Sequence variation in a minibinder against an Activator of Hsp90 ATPase 1 family protein

The target is an Activator of Hsp90 ATPase 1 family protein from Cytophagales, or possibly one domain of it. Its binding site is formed mostly by β-strands, with a few neighbouring loop residues.

Target sequence: MSNKLTLKTSVLIQASVSEVWDALTNPVPVKAYFFGTNLLTDWTVGDPIRFTGVWDGGAYEDKGMVPAFVPERYLSYNYWSSFSGMEDVPEHYVAIAYIVESVEQGTQLTVTQNKRKDEEAWAHSEKSRQILLAEMKKLLGK

Starting minibinder, 87 residues: MSEYFSKEEIKEFKKLAKKVLKEELLDYGDPDIDLKYAEIVDPSYDEDEVTLVFVFQKNKKDPTKYNLVVNFKDDGSAKLIAFAKIN

The two are predicted to dock like this:
């Protein structure tokens, strides 16, 4: 099996699978823990997904598409960020996946991120994802 | 996708994925499910495991499409992560 740079993060959230799933997919909690970011998608496989907002006084947009969506179990999307400084081409898209699993103590949320090309954009994406997971866990009170 | 795995590896992944799906649906197995032409759309890799996302049509005569997500470990085991009809 070939090795590829994939960052994998797991957190235990003391909330139900439905609550964690809602935090991942519903624009309302997303706006709360993602610093005012608007999630725009119909979660249809093959359709667009966008995250828009303002950071440090500048407007930004993350855009991509949804390859997989299995309610309360698994979702994935890819995206390119307007803040990346890179050309909007497939090689510069980051792939994100969330796995949601009921466990004895709550919900195990696993996030994977595939590095595609740029180490600087990758490092920024990784840090941002870790911050978002911490905010999501805090929002859910666990 | 083929940039990460040989054709032989992909064939083996599909064989294992079909086996795991049938085992999880033992009471209602669906012999018409055909992964031969399934598209792998979202691989993720770790040191000792890989997770693959398949999108496939049930078979050539039925346009119903499915997401299937399977985790494969280096020891040859596989685990069904998610399976659902795409609406």
């Amino acid at each position: 099996m070939s090795n590829k740079l994939t960052l994998k993060t797991s957190v235990l959230i003391q909330a139900s699978v439905s609550e964690v799933w809602d935090a991942l997919t519903n624009p309302v909690p997303v706006k709360a823990y993602f610093f005012g970011t608007n999630l725009l998608t119909d979660w249809t496989v093959g359709d667009p997904i966008r995250f828009t907002g303002v950071w440090d006084g500048g407007a930004y947009e993350d855009k991509g598409m949804v390859p997989a969506f299995v309610p309360e179990r698994y979702l994935s999307y890819n995206y390119w960020s307007s803040f990346s400084g890179m050309e909007d081409v497939p090689e510069h898209y980051v792939a994100i996946a969330y796995i949601v699993e009921s466990v004895e103590q709550g919900t195990q949320l696993t996030v994977t991120q595939n590095k595609r090309k740029d180490e600087e954009a990758w490092a920024h994406s990784e840090k941002s994802r870790q911050i978002l997971l911490a905010e999501m866990k805090k929002l859910l009170g666990k | 996708m083929s940039e990460y795995f040989s054709k032989e590896e992909i064939k083996e992944f599909k064989k294992l994925a079909k086996k795991v799906l049938k085992e999880e649906l033992l009471d209602y197995g669906d012999p018409d499910i055909d992964l031969k032409y399934a598209e792998i759309v979202d691989p993720s890799y770790d040191e000792d495991e890989v997770t693959l996302v398949f999108v496939f049509q049930k078979n050539k005569k039925d346009p119903t499409k499915y997401n299937l997500v399977v985790n494969f470990k280096d020891d040859g085991s596989a685990k069904l992560i998610a399976f659902a009809k795409i609406n």

All structures and effects on binding are computed rather than measured, and reflect how a predictive model judges the interface.

The starting binder meets the target through four strands. Its first runs past target T6, P67, S76 and N114, while the others mainly cover target A68, V70 and Y74. Each candidate is made from and compared with the template, the best design so far.

1. V69→W + F72→V makes predicted binding far weaker. Both positions lie in the binder's third strand, where V69 rests against target Y74 and F72 has no persistent contact. The mutant cannot be placed reliably on the target. Tryptophan may crowd Y74, or losing phenylalanine may disturb the binder's fold.

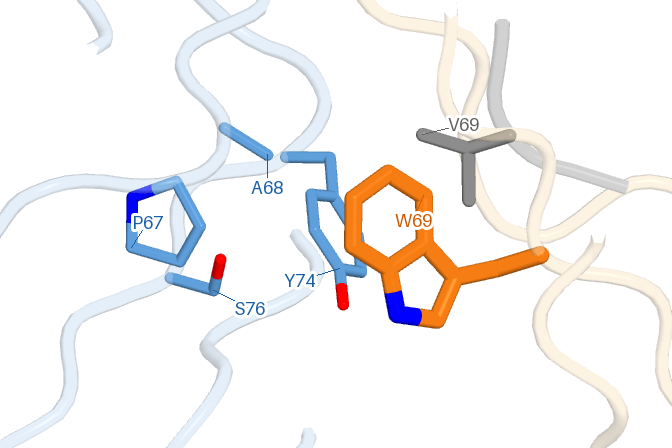
Binder V69→W near target P67, A68, Y74 and S76, with the old side chain gray, the new one orange and target residues blue. These views use one predicted model apiece and draw its polar contacts as dashes; a bond that most other predictions lack is treated as absent in the text.

2. With V50→I, predicted binding is about the same. Neither side chain at this second-strand position keeps contact with the target, so the added methyl group appears to offer the interface nothing.

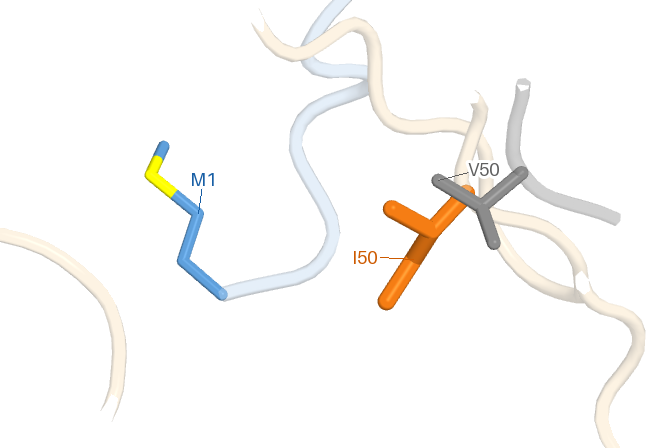
Binder V50→I, shown with target M1.

3. F83→M leaves predicted binding essentially unchanged. The binder shifts on the target, but methionine, like phenylalanine, only grazes target V70 from the fourth strand. An aromatic ring seems unnecessary here.

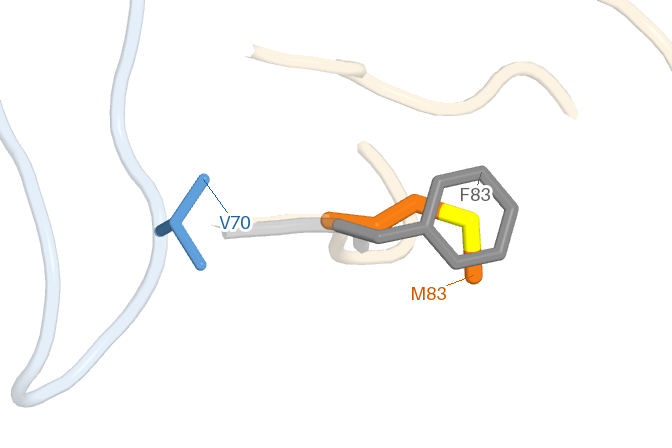
Binder F83→M beside target V70.

4. For N67→S, predicted binding holds level. In the third strand, asparagine lies against target A68 and hydrogen-bonds to the backbone of target F69. The shorter serine keeps neither interaction, which suggests that this template can spare them.

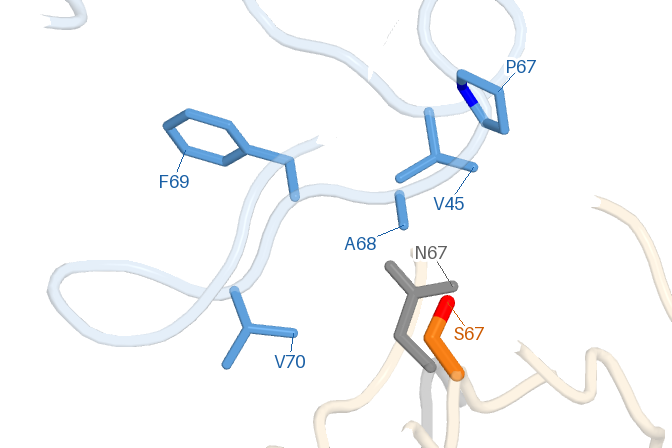
Binder N67→S near target V45 and P67 to V70.

5. F5→P + N67→I makes little difference to predicted binding. Binder position 5, in a loop, engages the target neither before nor after. I67 trades the hydrogen bond for nonpolar contact with target V70 while keeping A68, and binder S44 gains a hydrogen bond to target T112. The starting design remains the template.

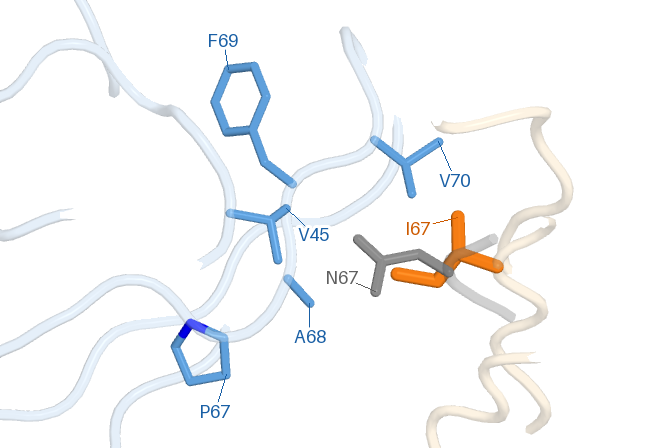
Binder N67→I with target A68, F69, V70 and their neighbours.

6. Predicted binding is far stronger with S44→M. Serine in the first strand only brushes target T6 and T112, whereas methionine settles against T6, A95, I96 and A97. Its longer side chain probably covers a largely nonpolar patch that serine cannot reach. Nearby, binder D42 moves its hydrogen bond from target S76 to N78 and meets A95, and binder D46 forms a salt bridge with target K8. This candidate becomes the template.

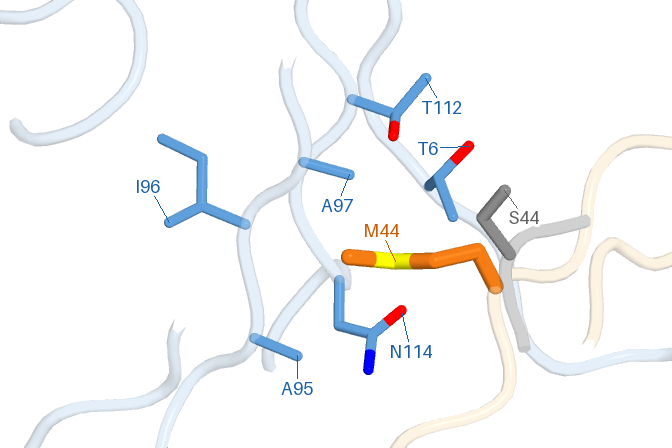
Binder S44→M among target T6, A95, I96, A97 and T112.

7. T51→Y + I81→R gives far weaker predicted binding. In the template, second-strand T51 skims target Y74, while fourth-strand I81 lies against target Y74 and I99 and makes a backbone hydrogen bond to R73. No dependable arrangement emerges for the mutant. Added bulk near Y74 or a charge in place of nonpolar packing could each be responsible.

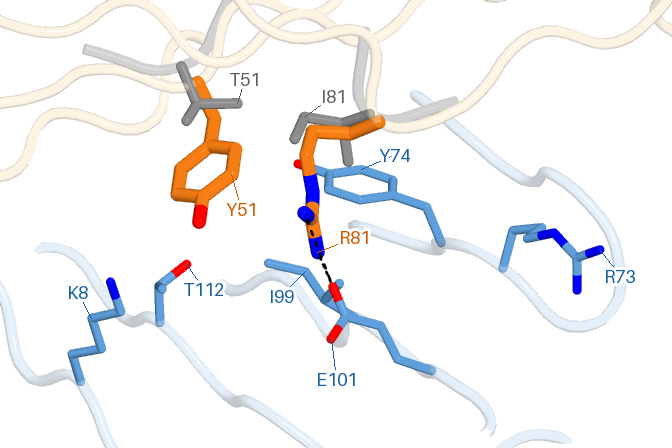
Binder T51→Y + I81→R around target R73, Y74 and I99.

8. With Y45→F + N87→K, predicted binding is stronger, and both mutations enter the template. Without its hydroxyl, the first-strand ring contacts target L5 instead of K4, and the backbone hydrogen bond to target T6 persists. The binder's terminal residue makes no lasting contact in either form. Phenylalanine is a plausible partner for leucine, but its contribution is not isolated.

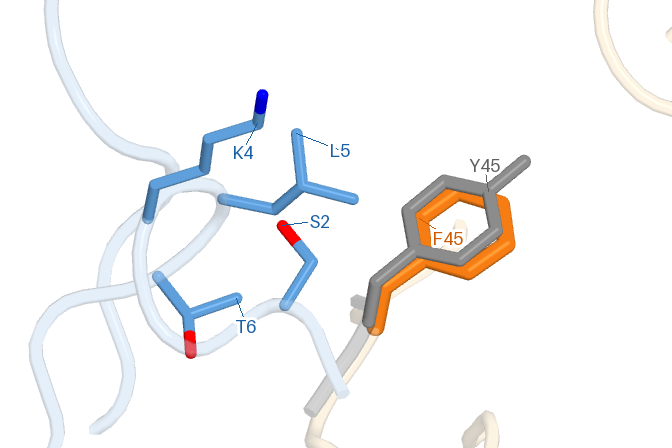
Binder Y45→F beside target S2, K4, L5 and T6.

9. N67→Y leaves predicted binding far weaker. Tyrosine spreads over target V45, A68, F69 and V70 but gives up asparagine's hydrogen bonds to the backbone of P67 and F69. Binder V41 loses target P67, and binder D42 loses target N78 and A95. New links from D42 to target S76 and from binder K79 to target E101 do not compensate. Since serine and isoleucine are tolerated in the starting design, the likelier fault is a ring large enough to displace the binder.

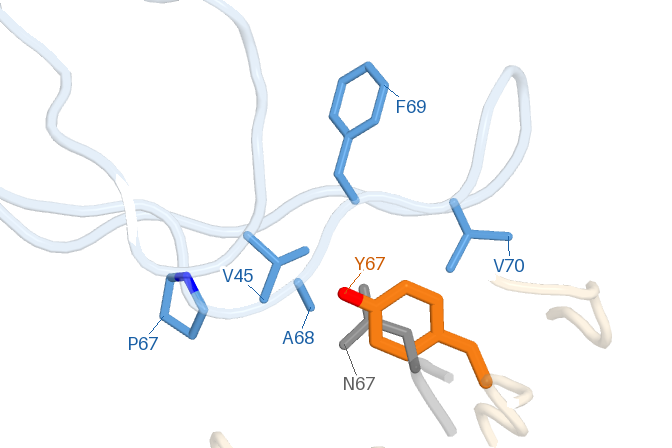
Binder N67→Y near target V45, A68, F69 and V70.

10. Predicted binding is weaker after V53→E. Valine in the second strand sits against target P67, A68 and Y74. Glutamate loses P67 but hydrogen-bonds to target Y74 and S76. These bonds probably fail to repay the cost of stripping water from a carboxylate in fairly nonpolar surroundings.

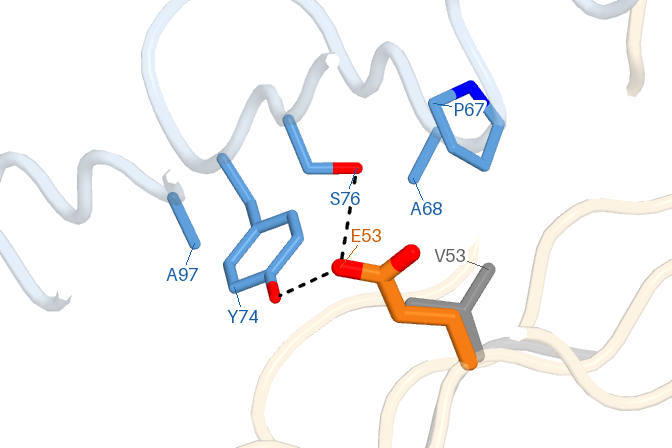
Binder V53→E among target P67, A68, Y74 and S76.

11. D46→L + V55→R results in far weaker predicted binding. Both original residues touch the target only lightly. First-strand L46 now lies against target T6, K8 and T112, and second-strand R55 hydrogen-bonds to the backbone of target P67. The first strand's other contacts rearrange: binder V41 loses target P67, D42 exchanges target A95 for P67, and M44 exchanges target A97 for N114. Either mutation could drive this disturbance.

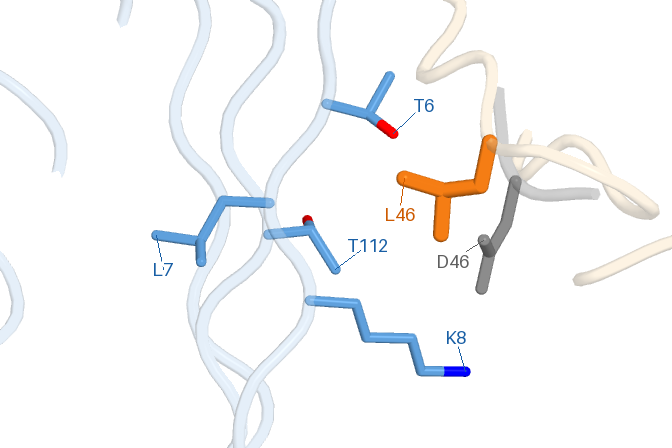
Binder D46→L beside target T6, L7, K8 and T112.

12. With D46→M + V55→I, predicted binding stays about level. Methionine reaches target K8 and T112, and isoleucine fits against target V45 and P67. The contacts do not explain why this closer packing brings no gain, and the template is retained.

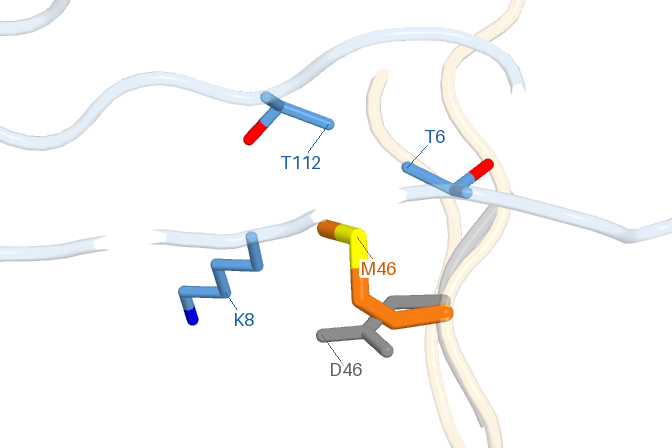
Binder D46→M beside target T6, K8 and T112.

13. D42→Q makes predicted binding stronger and is carried forward. Aspartate in the first strand hydrogen-bonds to target N78 and touches A95. Glutamine keeps A95, adds P67, and bonds instead to target S76 and the backbone of Y77. Its longer reach and neutral amide, which both donates and accepts hydrogen bonds, probably suit this spot. Binder F45 also gains a backbone hydrogen bond to target N114.

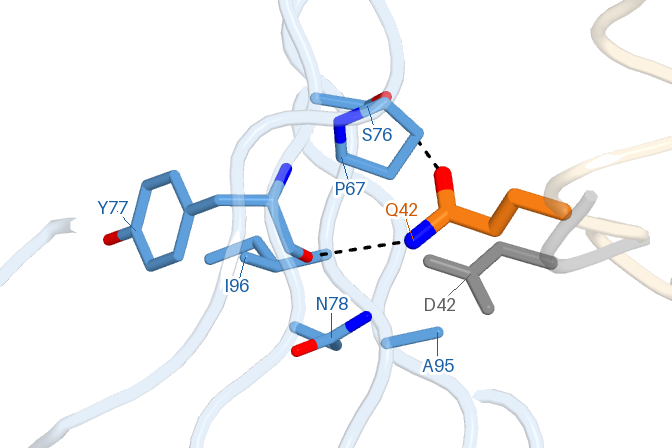
Binder D42→Q among target P67, S76, Y77, N78 and A95.

14. For M44→F + A84→G, predicted binding is stronger, and the pair joins the template. Phenylalanine keeps methionine's contacts with target A95, I96, A97 and T112, adding S76 while leaving Q113 and N114. In the fourth strand, glycine retains little of alanine's contact with target V70. Binder F45 loses its bond to target N114, and binder V53 loses target A68. The ring may cover the strands more effectively, but neither mutation can be credited alone.

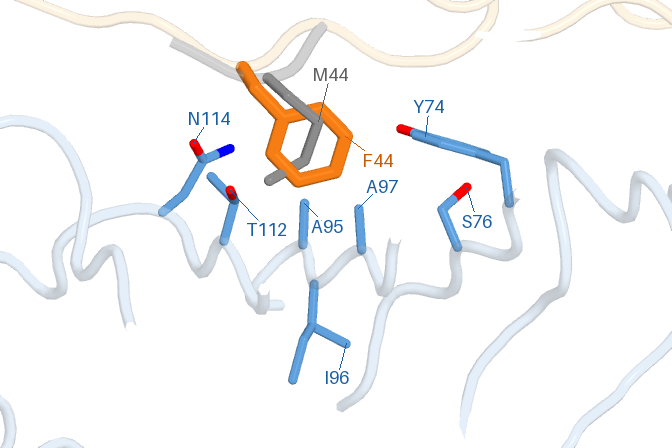
Binder M44→F with target S76, A95, I96, A97 and T112.

15. V69→F makes predicted binding far weaker. Valine contacts target Y74, whereas the mutant has no reliably modelled position on the target. This single mutation suggests there is little room for a ring here, which would also account for candidate 1.

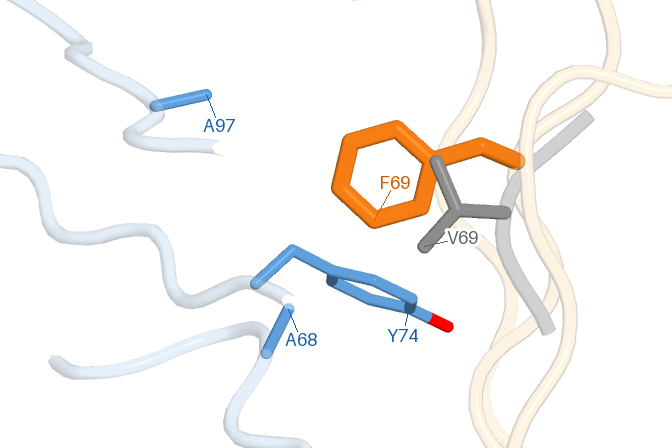
Binder V69→F near target A68, Y74 and A97.

16. Predicted binding is much the same with F44→Q + N67→Q, so the template stands. Q44 still covers target A95 to A97 and hydrogen-bonds to the side chain and backbone of target T112, while Q67 reproduces asparagine's contacts. Binder Q42 switches from target S76 to N78, F45 gains target M1 and N114, and I81 and A82 lose target Y74. These gains and losses may cancel.

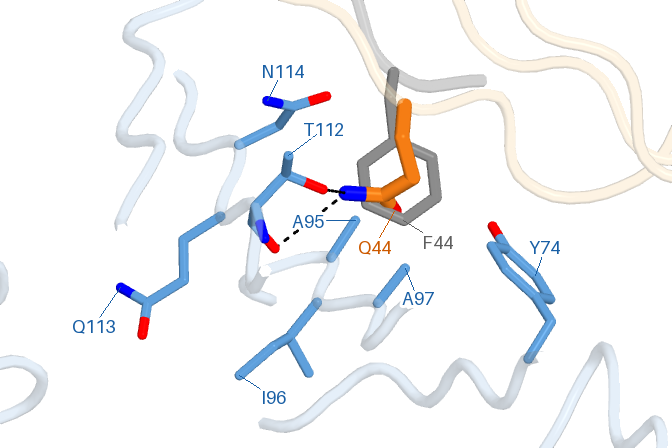
Binder F44→Q with target A95, I96, A97 and T112.

17. F44→L + D46→L has no clear effect on predicted binding and is not kept. L44 preserves the ring's contacts except target S76. L46 lies against target T6, K8 and T112, where aspartate only skims L5 and T6. Its tolerance here points to V55→R as the likelier problem in candidate 11, although the backgrounds differ.

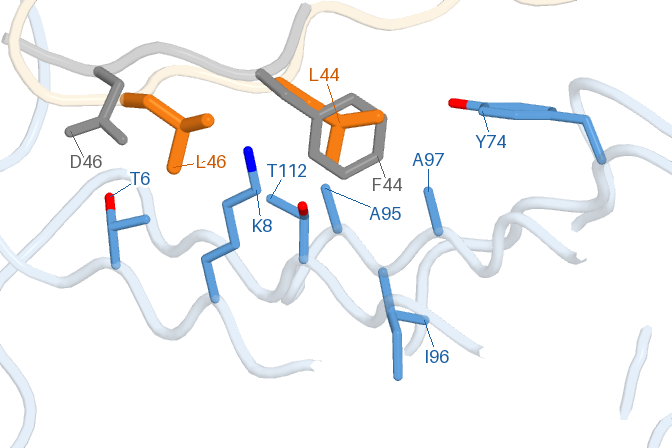
Binder F44→L + D46→L near target T6, K8, A95 to A97 and T112.

The best design is candidate 14, which carries D42→Q + S44→F + Y45→F + A84→G + N87→K relative to the start. Its predicted binding is far stronger than the starting design's, and its interface is modelled with confidence.

Final sequence: MSEYFSKEEIKEFKKLAKKVLKEELLDYGDPDIDLKYAEIVQPFFDEDEVTLVFVFQKNKKDPTKYNLVVNFKDDGSAKLIAFGKIK

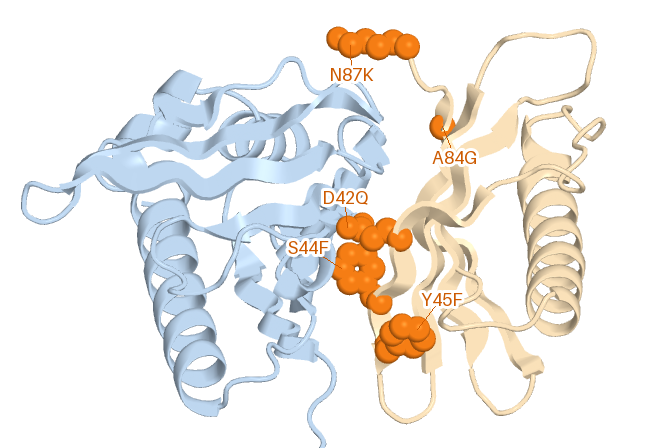
The final complex, with the target pale blue, the binder pale orange and side chains that differ from the start as orange spheres.

Against this target, the predictions chiefly favor a substantial side chain at binder position 44 to cover target A95 to A97. Methionine far outperforms serine, and phenylalanine, leucine and glutamine all serve in the combinations tried. At binder position 42, they prefer glutamine to aspartate, with hydrogen bonds to target S76 and Y77. F45, G84 and K87 accompany gains without being shown to cause them.

The predictions also favor keeping compact nonpolar residues around target Y74, namely binder V53, V69 and, less certainly, I81. Around these, binder E49 pairs with target K8, P43 makes a backbone hydrogen bond to target N114, and V41, A82 and I86 contact target P67, V70 and V45 respectively, though none of these binder positions is varied. Binder position 67 accepts small or medium side chains, polar or not. The changes to avoid are aromatic rings at 67 or 69, glutamate at 53, the pairing of Y51 with R81, and probably arginine at 55.